Designing a minibinder against a RecJ OB domain

Let us begin with a tyrosine. It sits on a strand of our target, a RecJ OB domain-containing protein from Secundilactobacillus, and offers a partner both an aromatic ring and a hydroxyl group.

The target sequence, possibly one domain of the protein, is: MNNIDNYGLNGTLVNEPKLVRNDPPAIVFKVQYNEQVLNCFMTRHALNFLYEGHPGDKIALYGHINEHHQFVVQKALVQPRLELF

Our starting binder, 73 residues long, is: QSEASEANEDPSDGLSPEEDRALSRLIRRYRRNARRLYRETGSLRDVDRLWDLIAQEFFSVLQQFAEQQQQQQ

This is the structural model for those sequences.
């Protein structure tokens, strides 16, 4: 099993996640991290994130950059709403 | 052609039950503390700072389990 050096980034979702492949599901989205905007790619649990993440949400991402300059997301955590209703 | 060698890029949530439990505990603690902090201060900025700390813990947990798996090889 190949290990890839993953690392974490804490950033902000820039745009609405977009489904770019139906089978198996894959989404792309952009995350603002400091001064740069990362192009993120996610396949596992992509549909959960598609409906959970909204522009402006803070997101913790764990993954790595591939040769195509995409951040391949292994695990993501969206800042929970405090649920304030 | 690069398709042959990188085929095992598997972004797995196949975390061990131990990893999953640690992450769930972290999230529950954040929710509790964030709600309390907001009730006490009325400050979403304070809640965001708490989130920054929780994100660092999230990364540390994932990194620790990854290193542990690597050492067992």
């Amino acid at each position: 099993m190949n290990n890839i050096d993953n690392y974490g980034l804490n950033g902000t979702l820039v745009n609405e996640p977009k489904l770019v492949r139906n089978d198996p599901p894959a989404i792309v989205f952009k995350v603002q991290y400091n001064e740069q905007v990362l192009n993120c790619f996610m396949t596992r649990h992509a549909l959960n994130f598609l409906y959970e993440g909204h522009p402006g949400d803070k997101i913790a991402l764990y993954g790595h950059i591939n040769e195509h300059h995409q951040f391949v997301v292994q695990k993501a955590l969206v800042q929970p709403r405090l649920e304030l209703f | 052609q690069s398709e042959a060698s990188e085929a095992n890029e598997d972004p797995s949530d196949g975390l061990s039950p131990e990893e999953d439990r640690a992450l769930s505990r972290l999230i529950r603690r954040y929710r509790r503390n964030a709600r309390r902090l907001y009730r006490e201060t009325g400050s979403l900025r304070d809640v965001d700072r708490l989130w920054d700390l929780i994100a660092q813990e999230f990364f540390s947990v994932l990194q620790q389990f990854a290193e542990q798996q690597q050492q067992q090889q």

All the structures and binding outcomes we discuss are computed predictions, and none has been measured.

That tyrosine is the target's Y62. The binder's second helix lies across the neighboring strands, presenting W51, F58, F59 and L62, while its first helix reaches the target's L77 and the loop carrying Q79 and P80. We compare each mutant with the best design so far, the template, which to begin with is the starting binder.

1. Changing L to A at position 62 is neutral by the score. In the second helix, this leucine rests against the target's Y62 and K75. Alanine keeps Y62 and meets N6 as the binder shifts, and the binder's L15 moves in against Y62 and Q74, perhaps making up for the smaller side chain. The template stays.

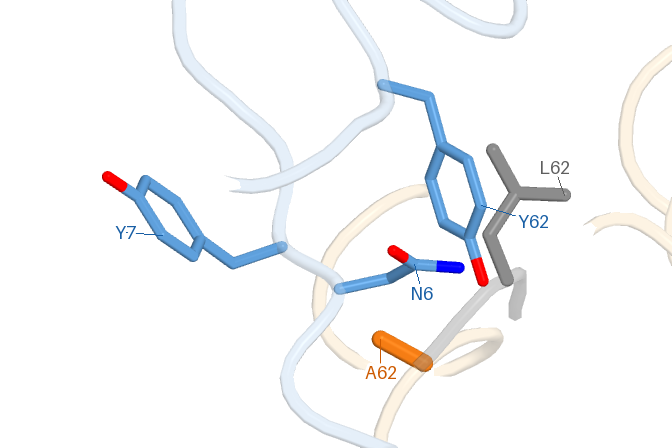
L to A at position 62 is shown by the target's N6, Y7 and Y62, with the old side chain gray, the new one orange and target residues blue. Throughout, dashed lines are the polar contacts of just the one model drawn; the text counts only contacts that most of the models share.

2. Three changes, D to E at position 10, D to F at position 52 and F to T at position 59, are computed to be unfavorable. The binder moves, losing the salt bridges from loop position 10 to the target's R44 and from position 52 to its K58. Threonine hydrogen-bonds to the backbone of the target's G8, where phenylalanine covered G8, L9, N10 and A60. Any of these losses could matter.

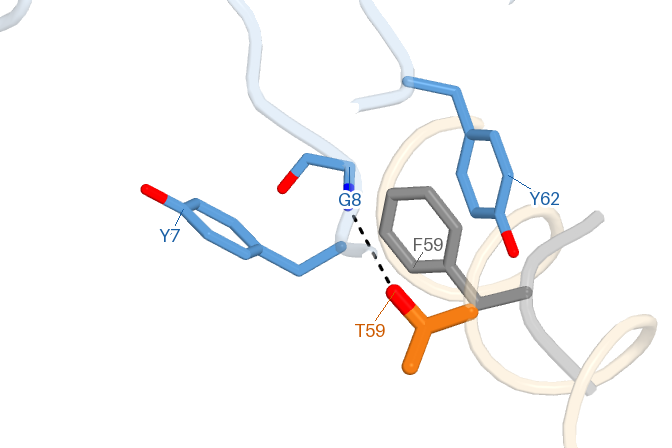
F to T at position 59 is shown near the target's Y7, G8 and Y62.

3. With Q to R at position 63, the calculation shows no preference. Both side chains only graze the target's Y62 from the second helix, so the added charge appears to find no partner. The binder shifts, and we keep the template.

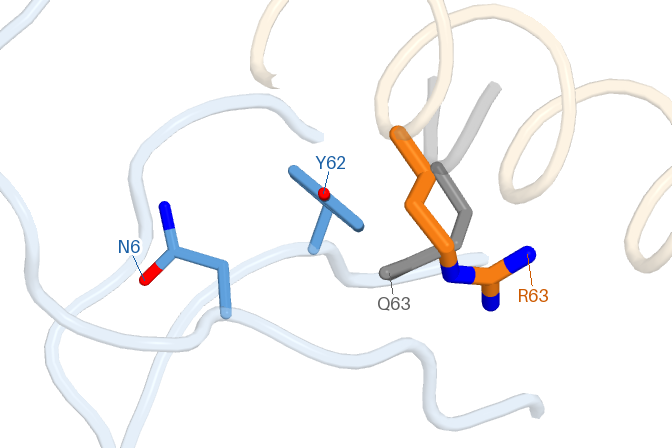
Q to R at position 63 is shown with the target's N6 and Y62.

4. Q to V at the same position scores level with the template. Valine does settle against the target's Y62, but the binder moves and its F59 loses touch with the target's N10. The two effects may cancel, and glutamine stays.

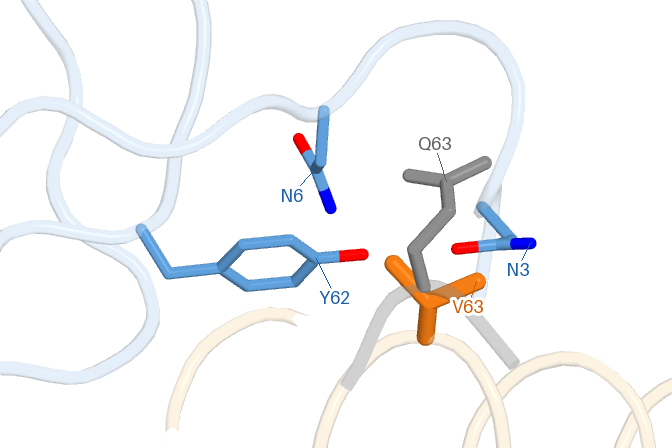
Q to V at position 63 is shown with the target's N3, N6 and Y62.

5. Together, A to S at position 34, E to R at position 40 and F to Q at position 59 are disfavored by the calculation. The first two, in the first helix, have little or no target contact before or after. Glutamine merely skims the target's N6, Y7 and G8, and the displaced binder loses hydrogen bonds to Q79 and N10. The missing ring is the likeliest cause, though it is not isolated here.

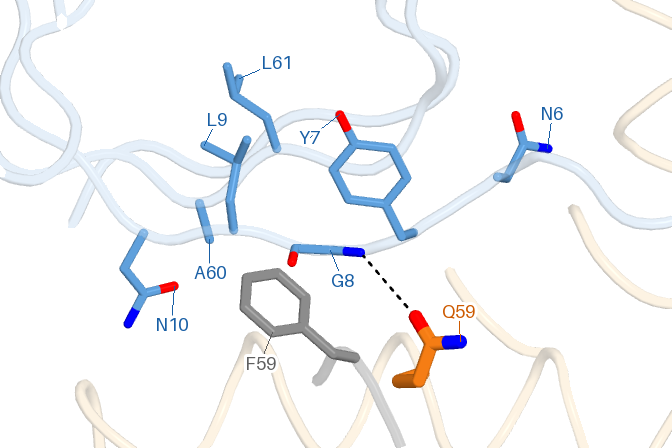
F to Q at position 59 is shown beside the target's N6 through N10, A60 and L61.

6. S to D at position 5 is computed to be neutral. Neither residue engages the target from this loop near the binder's N terminus, and the template is unchanged.

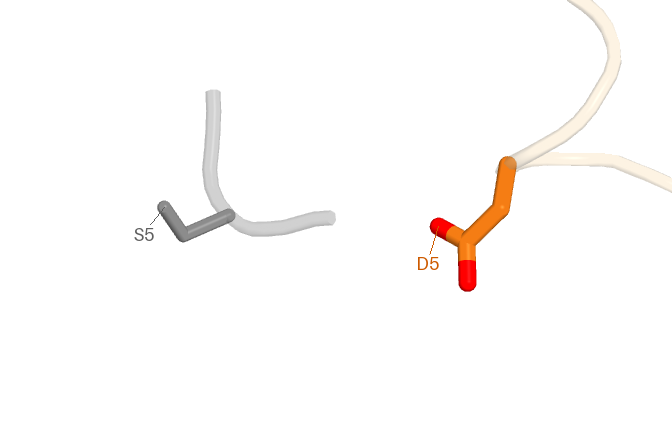
S to D at position 5 is shown with no target residue near enough to draw.

7. The combination of L to R at position 44, Q to R at position 63 and A to E at position 66 is superior by the score. All three lie in the second helix. Position 44 gives up a faint contact with the target's L82, and position 63 still grazes Y62. Alanine 66 hardly reached that tyrosine, whereas the longer glutamate lies against it and hydrogen-bonds to both it and the target's N6. That is a plausible source of the gain, but only position 63 has been tested alone. All three changes enter the template.

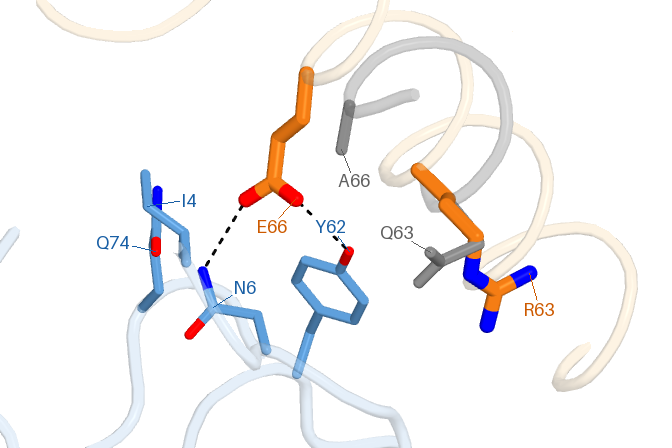
A to E at position 66 and Q to R at position 63 are shown with the target's I4, N6, Y62 and Q74.

8. R to H at position 31, A to P at position 34 and L to I at position 62 give a mutant that is inferior by the score. Isoleucine keeps the leucine's partners, but the first helix loosens: histidine loses the arginine's contact with the target's P80, and the binder's Y30 lets go of Q79. Proline, lacking a backbone amide hydrogen, may be disturbing that helix.

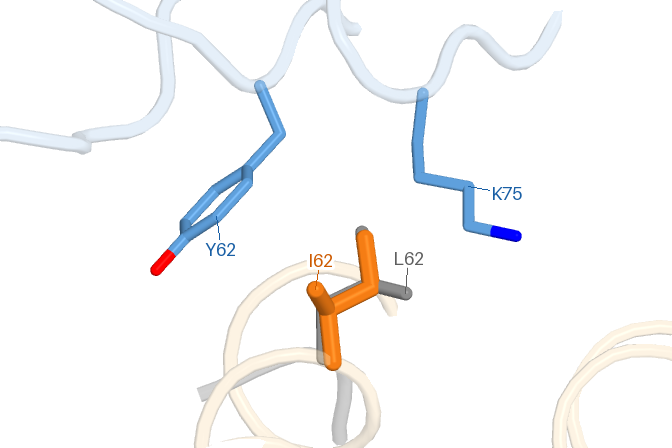
L to I at position 62 is shown with the target's Y62 and K75.

9. Changing D to V at position 52 is neither favored nor disfavored. This second-helix aspartate makes a hydrogen bond to the target's N10 and a salt bridge to K58, while valine only brushes N10 in a shifted complex. Those polar links seem dispensable, perhaps because water competes for them. The template keeps its aspartate.

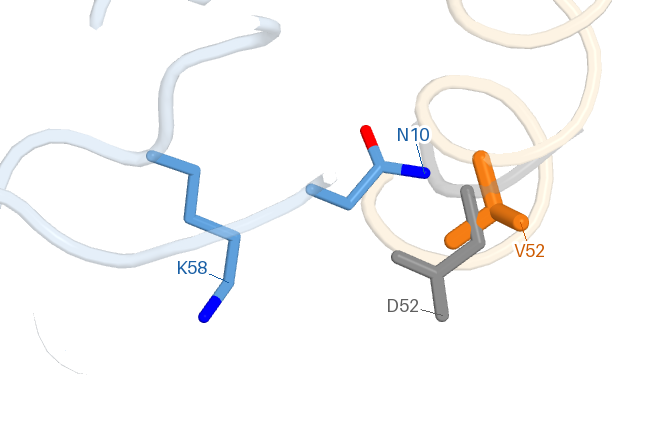
D to V at position 52 is shown with the target's N10 and K58.

10. I to K at position 27, D to L at position 48 and F to I at position 59 are jointly computed to be unfavorable. As the binder moves, lysine in the first helix gains a salt bridge to the target's E52 but gives up P80. Leucine cannot make the aspartate's hydrogen bond to the target's Q79, and isoleucine reaches G8 and L9 but misses A60. The new ion pair apparently cannot cover these losses.

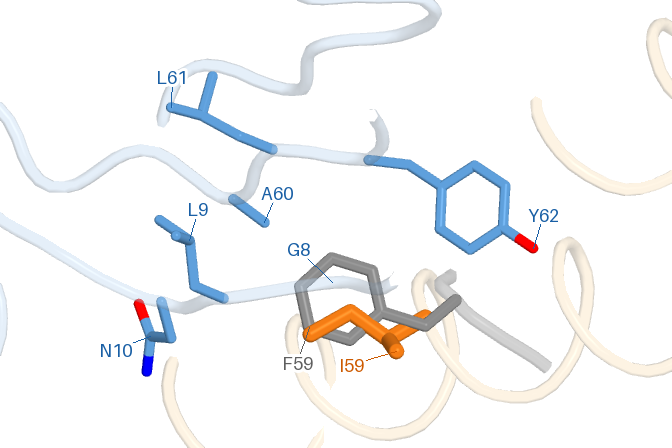
F to I at position 59 is shown with the target's G8, L9, N10, A60, L61 and Y62.

11. On its own, F to H at position 59 is disfavored by the calculation. Histidine keeps the target's G8 and L9 and adds a hydrogen bond to N10. However, it loses A60, the binder shifts, and the binder's D52 loses its own bond to N10. A smaller, more polar ring seems to cover this patch less well.

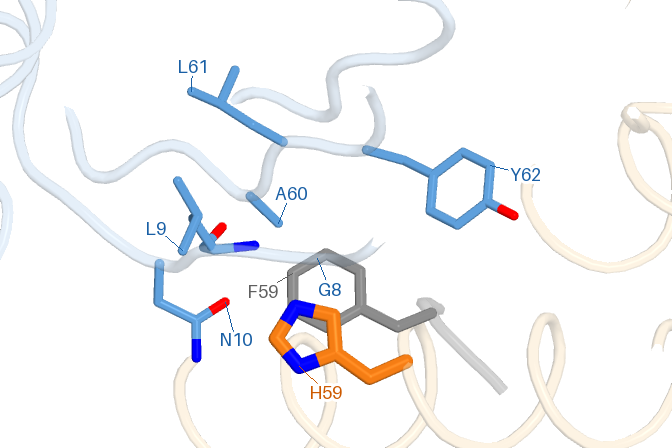
F to H at position 59 is shown with the target's G8, L9, N10, A60, L61 and Y62.

12. A to S at position 7, W to F at position 51 and F to Y at position 59 come out even by the score. Loop position 7 stays clear of the target. Phenylalanine 51 retains the target's K58, L77 and Q79 and adds I59 and A60, but loses V78, P80 and the hydrogen bond to N10. Tyrosine keeps the old ring's contacts and hydrogen-bonds to N10 and the backbone of L9, N10 and L61. Either both swaps are tolerated or one offsets the other, and the template stands.

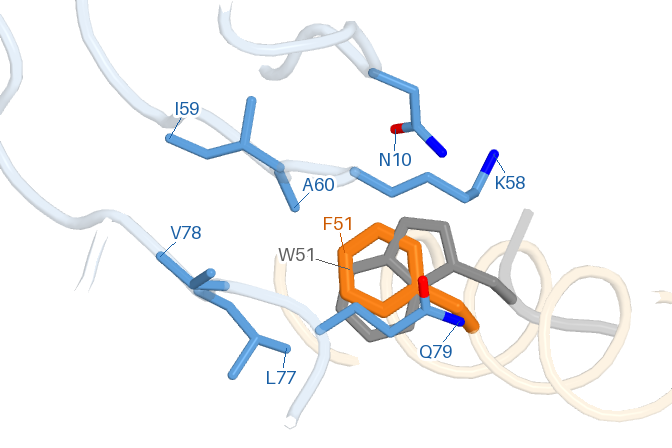
W to F at position 51 is shown with the target's N10, K58, I59, A60, L77, V78 and Q79.

13. The calculation is indifferent to E to N at position 6. This loop residue has no lasting hold on the target with or without its charge, so we leave it as it was.

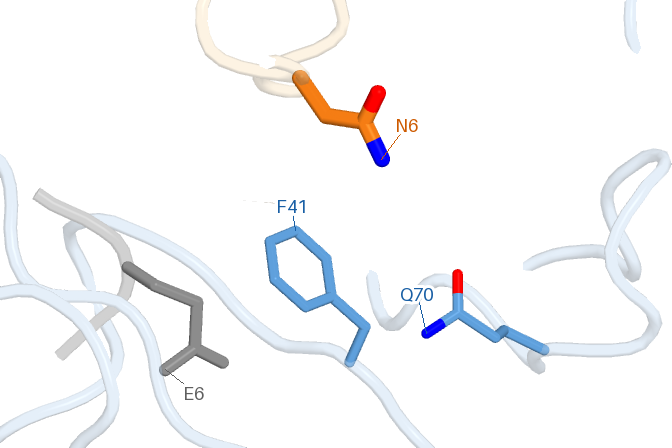
E to N at position 6 is shown with the target's F41 and Q70.

14. D to T at position 48 is inferior by the score. From the second helix, the aspartate lies against the target's K58 and hydrogen-bonds to Q79. Threonine does neither, and the binder shifts. We can infer that the carboxylate matters here, where it has a hydrogen-bond donor and a positive charge nearby.

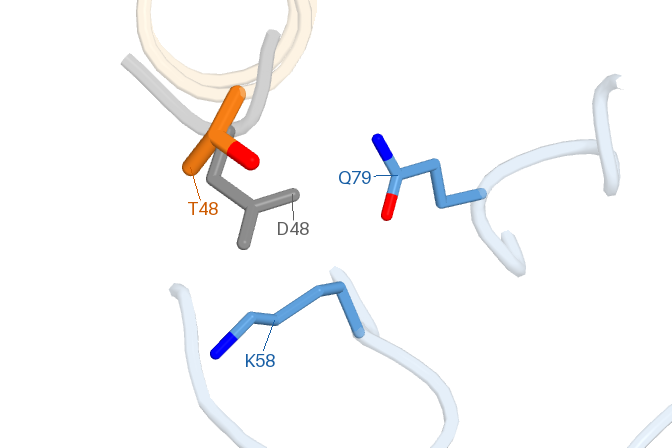
D to T at position 48 is shown with the target's K58 and Q79.

15. F to M at position 59 is computed to be strongly unfavorable. Methionine leaves the target's G8, L9 and A60 for Y7, and the repositioned binder loses the contact from its Y30 to Q79. Being hydrophobic is evidently insufficient. With no side chain of its own, the target's glycine probably leaves a shallow surface best covered by a broad, flat ring.

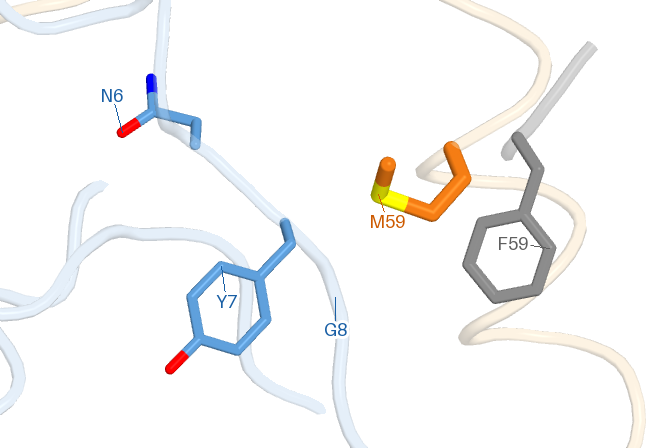
F to M at position 59 is shown near the target's N6, Y7 and G8.

16. A to Y at position 55, F to Y at position 58 and L to I at position 62 are heavily disfavored by the calculation. Tyrosine 55 adds the target's A60 to its contact with N10. Tyrosine 58 keeps only L77, losing A60, K75 and A76, and isoleucine loses K75 too. Extra bulk may crowd this face of the second helix, though we cannot single out one change.

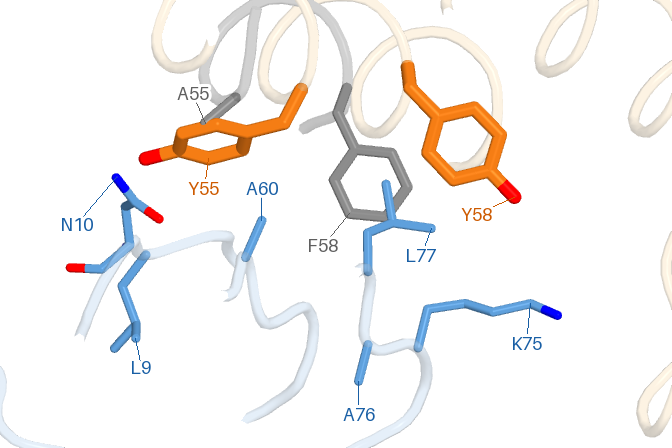
F to Y at position 58 and A to Y at position 55 are shown with the target's L9, N10, A60, K75, A76 and L77.

17. The mutant with I to S at position 27, R to Q at position 44 and L to K at position 62 is far inferior by the score. Serine keeps the target's L77 but loses P80, and glutamine only skirts Q79 and L82. Lysine keeps Y62 but loses K75, as does the binder's F58 in the shifted complex. Since alanine was tolerated at position 62 earlier, charge repulsion from K75 is a likelier problem there than the loss of leucine.

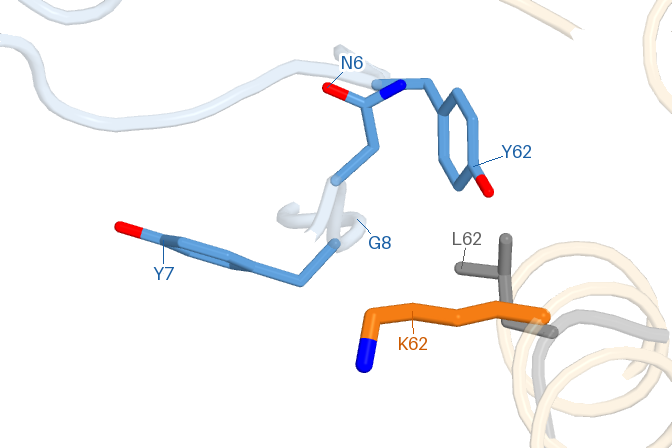
L to K at position 62 is shown near the target's N6, Y7, G8 and Y62.

18. A to T at position 34 is computed to be favorable. In the first helix, alanine touches the target's L82, while threonine sits against P80, where its methyl group may suit the proline ring. Salt bridges form from the binder's R31 to the target's E52 and from the binder's D13 to the target's R44, although Y30 releases Q79. The gain may come from this wider resettling, and threonine joins the template.

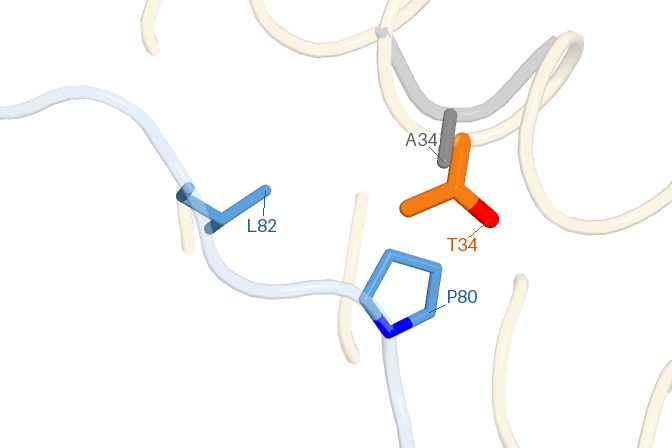
A to T at position 34 is shown with the target's P80 and L82.

That mutant is our best overall, carrying T34, R44, R63 and E66. It is far superior to the starting binder by the score, and its interface is predicted with confidence.

Its sequence is: QSEASEANEDPSDGLSPEEDRALSRLIRRYRRNTRRLYRETGSRRDVDRLWDLIAQEFFSVLRQFEEQQQQQQ

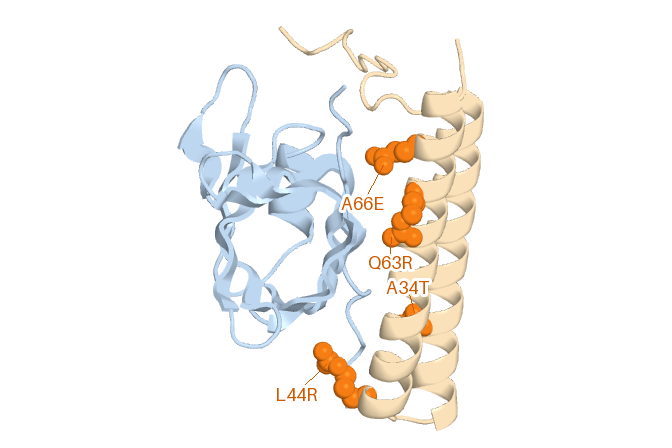
The final complex shows the target in pale blue, the binder in pale orange and the side chains that differ from the start as orange spheres.

So what does this target want? The predictions favor an aromatic core on the binder's second helix: W51 spanning the target's K58 to A60 and L77 to Q79, F58 against A60 and K75 to L77, and F59 over G8, L9 and A60. The evidence is clearest at position 59, where only tyrosine, accompanied by phenylalanine at 51, holds level with the original.

Around that core, they favor aspartate at 48 for the target's K58 and Q79, threonine at 34 against P80, and probably glutamate at 66 for N6 and Y62. A modest nonpolar side chain suits position 62, while binder positions 5, 6, 52 and 63 tolerate the single changes tried.

They disfavor histidine or methionine at 59 and threonine at 48. From combined changes alone, they also caution against other nonaromatic residues at 59, tyrosines at 55 and 58, proline at 34, polar residues at 27 and lysine at 62.